Designing an antibody against a Pseudomonas antitoxin domain

How does an antibody hold a surface that is both oily and charged? Our target, an antitoxin Xre/MbcA/ParS-like toxin-binding domain-containing protein from Pseudomonas, presents hydrophobic side chains on helices, alongside glutamates and a glycine-rich loop. A binder must cover the nonpolar parts while supplying partners for any polar groups it takes out of water. All structures and binding outcomes here are computed, not measured.

The target sequence: MIQNGISGSLERIAAASRLAEKVFESRPAAAQWMAKPNKALGGSAPVMLCETEIGARQVRSALLALEWGGTV

The starting antibody variable domains: VH: QVQLVQSGAEVKKPGASVKVSCKASGYTFTRGAIHWVRQAPGQGLEWMGRIDAGDGDTKYAPRLQDRVTMTRDTSTSTVYMELSSLRSEDTAVYYCARLSAVGSAYWGQGTTVTVSS VL: DVVMTQSPLSLPVTLGQPASISCKSSQSLVDSNGNNDLNWFQQRPGQSPRRLIYWASNRASGVPDRFSGSGSGTDFTLKISRVEAEDVGVYYCMQDLQDPFTFGQGTRLEIK

Predicted complex (target, then binder):
Amino acid sequence: MIQNGISGSLERIAAASRLAEKVFESRPAAAQWMAKPNKALGGSAPVMLCETEIGARQVRSALLALEWGGTV
Amino acid sequence: QVQLVQSGAEVKKPGASVKVSCKASGYTFTRGAIHWVRQAPGQGLEWMGRIDAGDGDTKYAPRLQDRVTMTRDTSTSTVYMELSSLRSEDTAVYYCARLSAVGSAYWGQGTTVTVSS
Amino acid sequence: DVVMTQSPLSLPVTLGQPASISCKSSQSLVDSNGNNDLNWFQQRPGQSPRRLIYWASNRASGVPDRFSGSGSGTDFTLKISRVEAEDVGVYYCMQDLQDPFTFGQGTRLEIK
């Protein structure tokens, strides 16, 4: 059966969501960020980028930049 | 619980140096920067700079860059801010703070540094 | 440096009434992602500062919903819908768009 794509995306979304919750310190704020189109990520919502490994890495990098607190 | 605990109050003569410590707990220390902000008596807040706890990279406010040095020790989850060539106008409360771009900010309790001639 | 200008600098207010604080920046605070990198901090007497608002309008966790932020570009406002006794203190805006991070002069809120 074709489970890899769906299972992999759900795992990547879950991992990104857990990191977002740590960064925002708010489950609603993290959920909103994950769902909202993001200009720095090329206009895609982070949740949609998690369909691929490359997209998920971009999402993680964006979250770590926010946690970093410096200028970009 | 994110917590920043600073070293105790200091009294210094002009021309001396002071080194204030800030021990972090309750989060992954190497993720993010620690900032230093000071507040002279009855005055507002002045950003002094930041240190990336992960790689030790620093950025200093231009007004202070010749006199300020920030370092960190990842084994003790502690950052240090050293200010040299102290003047009376350096009398202030010195805060360390975790200032992520989003969410809550976390501040140390402040360290009073008094420079008197 | 980005200059942050607050008004008023002193704000006496009656308990239960609204309060409004203005912050203006010398340049746009819109970052490359479209966010306004404008923060509001509260400093109660004898305490360290506490972040109320990030990205101009987002409340930090644990901040009561009577606090709200608005504005974009160079003009920002912090509002308290009903001032309570615990709101006494000094309020600062701060930009974290570029180094050095800079604060407004502060607005001292007092109950009259």

Numbering runs sequentially along each chain, and residues marked heavy or light are the antibody's. Each variant is compared with the best design so far, the parent sequence.

Does changing heavy serine 100 to valine and light tyrosine 54 to leucine affect binding? It seems to: predicted binding weakens. Heavy Ser100, in CDR-H3, hydrogen-bonds to the backbone of target Glu67, while light Tyr54, in the framework, rests against target Phe24. Losing the serine hydroxyl or the aromatic ring could matter, but the variant cannot be placed reliably. The parent sequence stays.

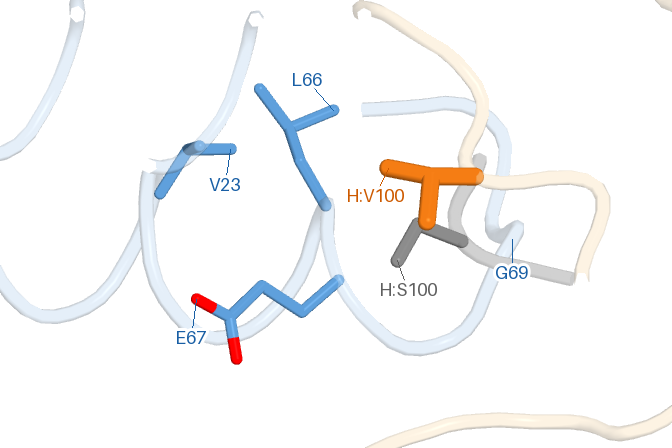
Heavy serine 100 to valine near target Leu66 and Glu67, with the old side chain gray, the new one orange and target residues blue. Here and below, any dashes link polar atoms that lie close in one sampled model; the text counts only contacts that most of the models share.

Tighter or looser after light serine 61 to threonine and light glutamine 98 to arginine? Neither, really, in the prediction. Light Thr61, in CDR-L2, turns a faint contact into a hydrogen bond with the backbone of target Glu25. Light Arg98, in CDR-L3, grazes target Thr71, where glutamine has no steady partner. New contacts need not bring a net gain, and neither edit is kept.

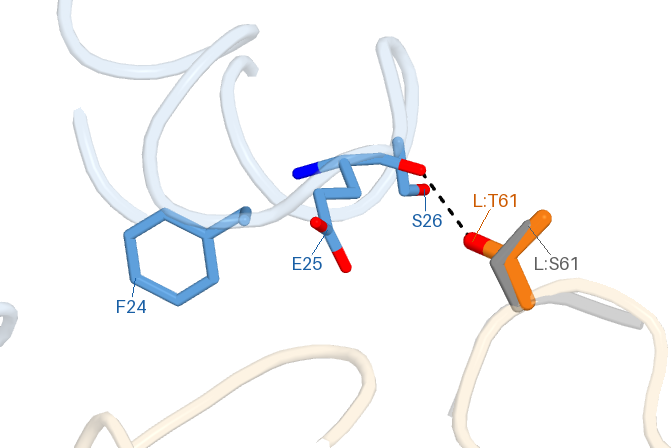
Light serine 61 to threonine near target Phe24, Glu25 and Ser26.

What follows from heavy leucine 99 to asparagine with light phenylalanine 101 to tyrosine? Computed binding becomes far weaker, and the pair is dropped. Both original residues, in the CDR3 loops, only brush target Gly69, yet the variant has no dependable bound arrangement. Perhaps these nonpolar side chains support the loops from within.

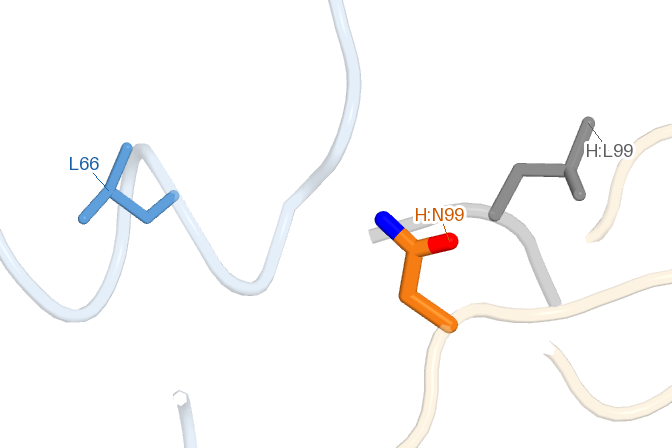
Heavy leucine 99 to asparagine, laid onto the parent sequence's pose, near target Leu66.

Do heavy arginine 31 to threonine and heavy serine 100 to tyrosine make a difference? They seem to: modelled binding weakens greatly, so neither stays. Heavy Arg31, in CDR-H1, lies against target Glu67 but near the like charges of target Lys22 and Arg60. Any relief from that repulsion may be outweighed by forcing a ring into serine's place beside target Glu67, though the variant's placement is too uncertain to tell.

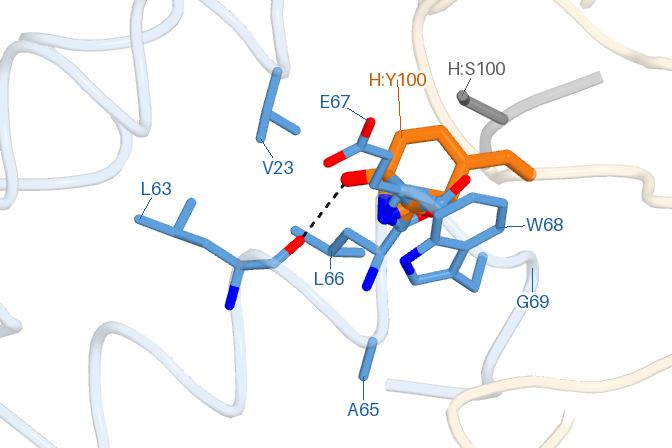
Heavy serine 100 to tyrosine near target Val23, Leu66, Glu67 and Trp68.

Tighter or looser after heavy glycine 32 to alanine? Tighter, by prediction. This CDR-H1 position only skims target Glu67 and Trp68, before and after. Elsewhere, heavy Arg50 and light Asp99 gain hydrogen bonds to target Thr71, and heavy Ser104 gains one to the backbone of target Val23, while heavy Arg31 loses its packing against target Glu67. Alanine may act indirectly by stiffening the loop. This variant becomes the parent sequence.

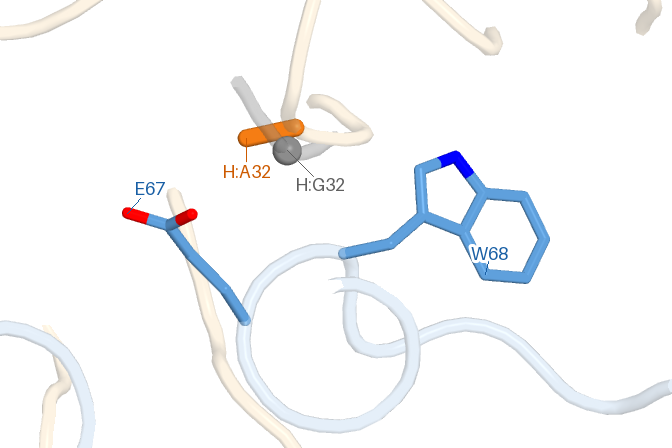
Heavy glycine 32 to alanine near target Glu67 and Trp68.

What comes of heavy serine 104 to tyrosine with light tyrosine 54 to glutamine? Expected binding becomes much weaker, and both are discarded. Heavy Ser104, in CDR-H3, hydrogen-bonds to target Glu25 and the backbone of target Val23; light Tyr54 now lightly touches target Phe24 and Ala29. No trustworthy complex emerges, so crowding of a small polar site is only one possible cause.

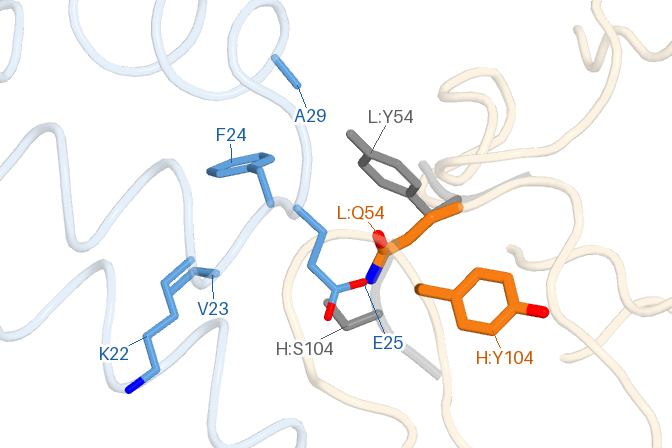
Heavy serine 104 to tyrosine and light tyrosine 54 to glutamine, laid onto the parent sequence's pose, near target Val23, Phe24 and Glu25.

Does heavy valine 102 to isoleucine affect binding? It seems to: predicted binding falls sharply. Heavy Val102, in CDR-H3, nestles among target Val23, Phe24 and Leu66, whereas the variant finds no convincing fit. Isoleucine is also hydrophobic and just one carbon larger, which suggests there is little spare room. Valine stays.

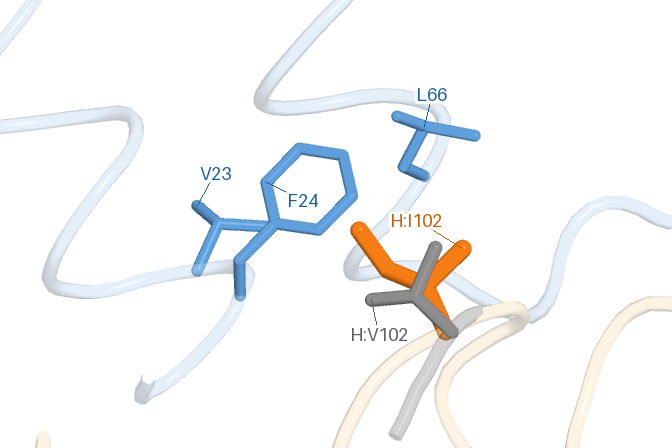
Heavy valine 102 to isoleucine near target Val23, Phe24 and Leu66.

Tighter or looser with heavy alanine 33 to threonine and heavy serine 100 to threonine? Looser, as computed, so neither is kept. In CDR-H1, heavy Thr33, like alanine, contacts target Trp68 and bonds to its backbone, and heavy Thr100 still meets target Glu67. However, heavy Arg50 loses its bond to target Thr71, and heavy Ser104 trades a bond to target Val23 for another to target Glu25. The branched side chains may nudge their neighbours.

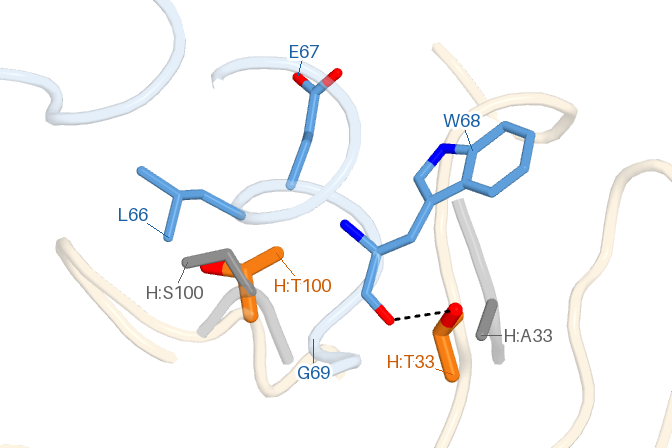
Heavy alanine 33 to threonine and heavy serine 100 to threonine near target Glu67 and Trp68.

What consequence does heavy arginine 50 to lysine have? Modelled binding becomes weaker. This CDR-H2 arginine lies against target Gly70 and hydrogen-bonds to target Thr71. Lysine leans on target Trp68 instead, and light Asp99 and Phe101 also lose contacts with target Thr71. Since the charge is unchanged, arginine's reach and forked hydrogen-bonding tip probably matter. Arginine stays.

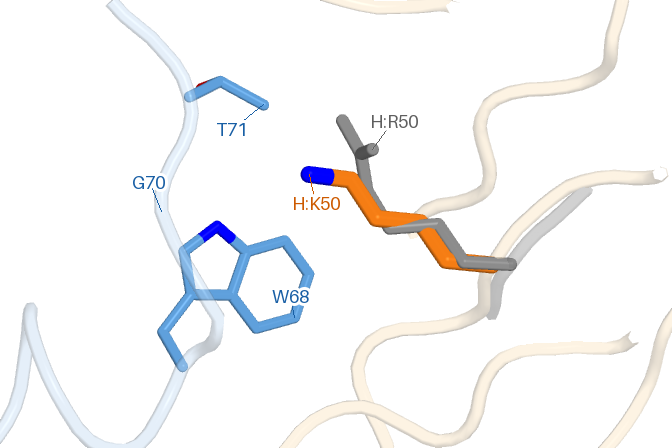
Heavy arginine 50 to lysine near target Trp68, Gly70 and Thr71.

Do heavy arginine 31 to phenylalanine and heavy alanine 33 to valine alter binding? Apparently: it is predicted to be far weaker. Heavy Phe31 escapes repulsion from target Arg60 and meets target Leu19, but heavy Val33 lacks alanine's backbone bond to target Trp68. The antibody shifts, breaking the bonds from heavy Asp52 to target Trp68 and heavy Arg50 to target Thr71. Its new contacts seem not to compensate, and the pair is dropped.

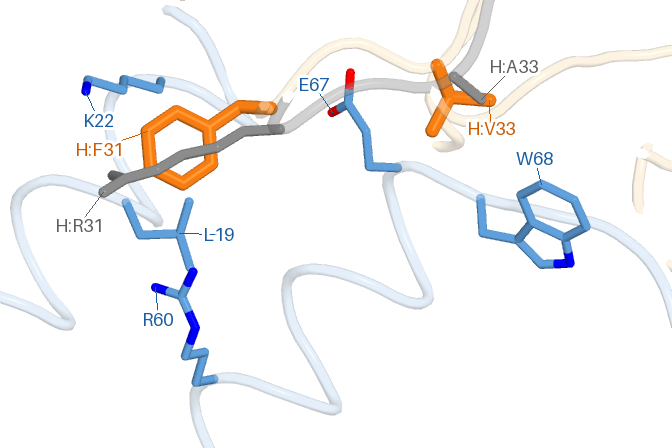
Heavy arginine 31 to phenylalanine and heavy alanine 33 to valine, with the old binder laid onto the new pose, near target Leu19, Arg60 and Trp68.

Tighter or looser after light tryptophan 55 to methionine? Much looser, in the prediction. This CDR-L2 tryptophan covers target Phe24 and Leu66, and without it the complex is poorly defined. A slender, flexible chain probably cannot replace that broad ring, so tryptophan remains.

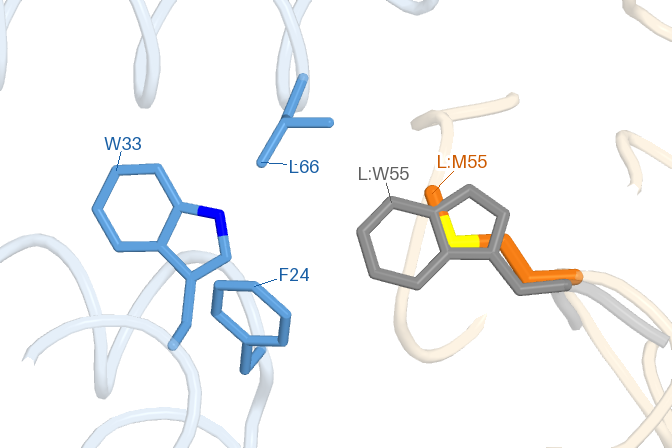
Light tryptophan 55 to methionine near target Phe24, Trp33 and Leu66.

What follows from heavy alanine 101 to aspartate with light phenylalanine 101 to leucine? Computed binding becomes stronger. Heavy Asp101, in CDR-H3, keeps alanine's packing and backbone bond with target Leu66, while light Leu101 makes less contact with target Thr71. Heavy His35 and Ser100 gain bonds to the backbones of target Gly69 and Glu67, respectively, though heavy Ser104 loses its bond to target Val23. Neither edit can take sole credit, and both enter the parent sequence.

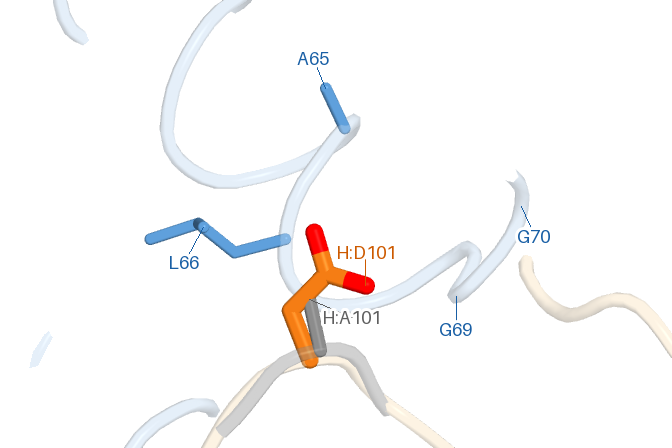
Heavy alanine 101 to aspartate near target Leu66, Gly69 and Gly70.

Does heavy serine 100 to threonine matter on its own? It seems to: predicted binding weakens. Threonine still touches target Glu67 but, despite its hydroxyl, loses the bond to that residue's backbone. Light Tyr54 and Trp55 also lose packing against target Phe24 and Trp33, respectively. The extra methyl may disturb a close fit, and serine stays.

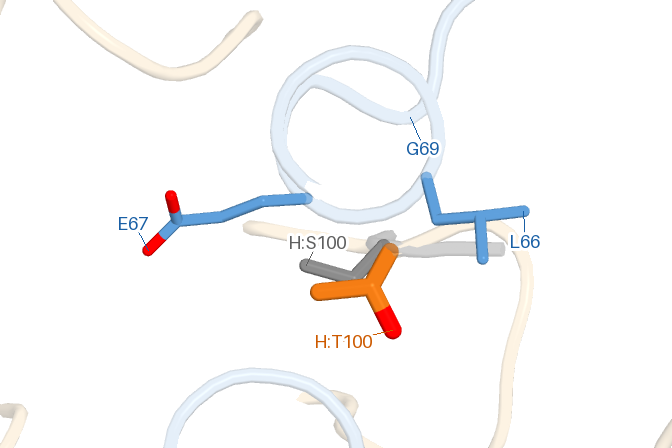
Heavy serine 100 to threonine near target Leu66, Glu67 and Gly69.

Tighter or looser after heavy serine 100 to alanine and heavy aspartate 101 to alanine? Looser, as modelled, so neither is kept. Heavy Ala100 has no hydroxyl for the backbone of target Glu67. Heavy Ala101 preserves the contacts with target Leu66, but heavy His35 loses its bond to target Gly69. Smallness alone may not suffice at heavy position 100, though either edit could be responsible.

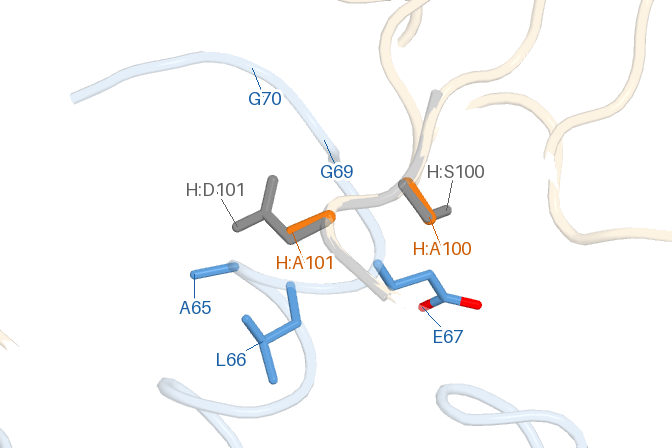
Heavy serine 100 to alanine and heavy aspartate 101 to alanine near target Leu66, Glu67 and Gly69.

What comes of heavy aspartate 101 to arginine with light leucine 101 to phenylalanine? Predicted binding becomes stronger, and both are kept. Heavy Arg101 retains the contacts with target Leu66, extends along target Gly69 and hydrogen-bonds to the backbone of target Gly70. The restored light Phe101 again presses against target Thr71. Since both charges appear at heavy position 101 in improved variants, fit may count for more than charge there.

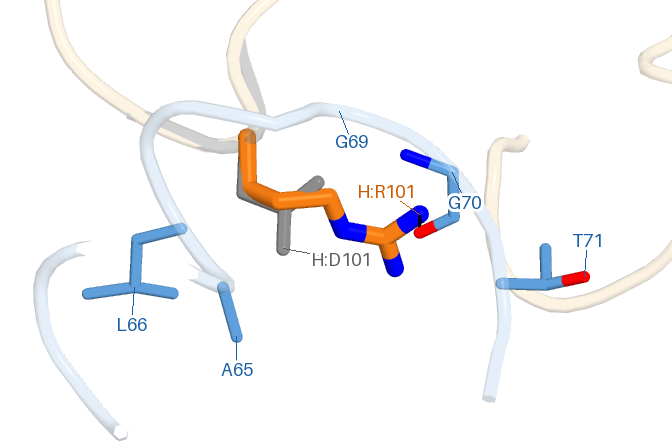
Heavy aspartate 101 to arginine near target Leu66, Gly69, Gly70 and Thr71.

This variant ranks best overall, with far better predicted binding than the start and a confidently modelled interface. Its net edits are heavy glycine 32 to alanine and heavy alanine 101 to arginine.

Its sequence: VH: QVQLVQSGAEVKKPGASVKVSCKASGYTFTRAAIHWVRQAPGQGLEWMGRIDAGDGDTKYAPRLQDRVTMTRDTSTSTVYMELSSLRSEDTAVYYCARLSRVGSAYWGQGTTVTVSS VL: DVVMTQSPLSLPVTLGQPASISCKSSQSLVDSNGNNDLNWFQQRPGQSPRRLIYWASNRASGVPDRFSGSGSGTDFTLKISRVEAEDVGVYYCMQDLQDPFTFGQGTRLEIK

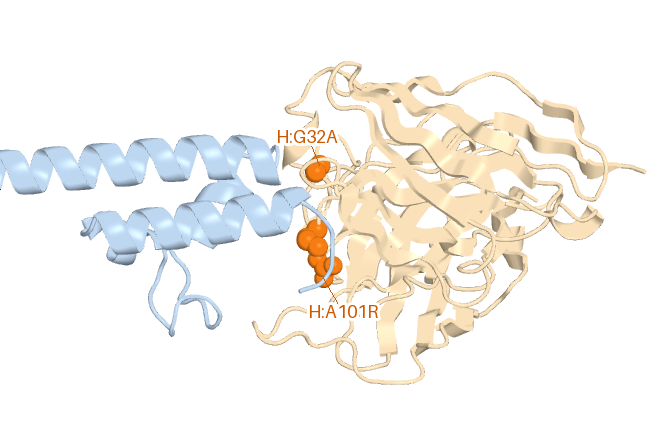
The whole final complex, with the target pale blue, the binder pale orange and side chains that differ from the start as orange spheres.

So what does this target want? Over target Phe24 and Leu66, the predictions favor closely fitted hydrophobic residues: compact heavy Val102 and broad light Trp55, with light Tyr54 alongside. Around them they favor polar partners: heavy Ser100 and a salt-bridging heavy Arg98 for target Glu67, heavy Ser104 and Tyr106 for target Glu25, and heavy Asp52 and the backbone of heavy Ala33 for target Trp68. Long arginines at heavy positions 50 and 101 reach the target's glycine-rich loop, and alanine is preferred to glycine at heavy position 32.

The predictions disfavor extra bulk at heavy positions 100 and 102, lysine at heavy position 50, and methionine in place of light Trp55. Less certainly, because those edits come in pairs, they also disfavor enlarging heavy Ala33 or Ser104 and making heavy Leu99 or light Phe101 more polar.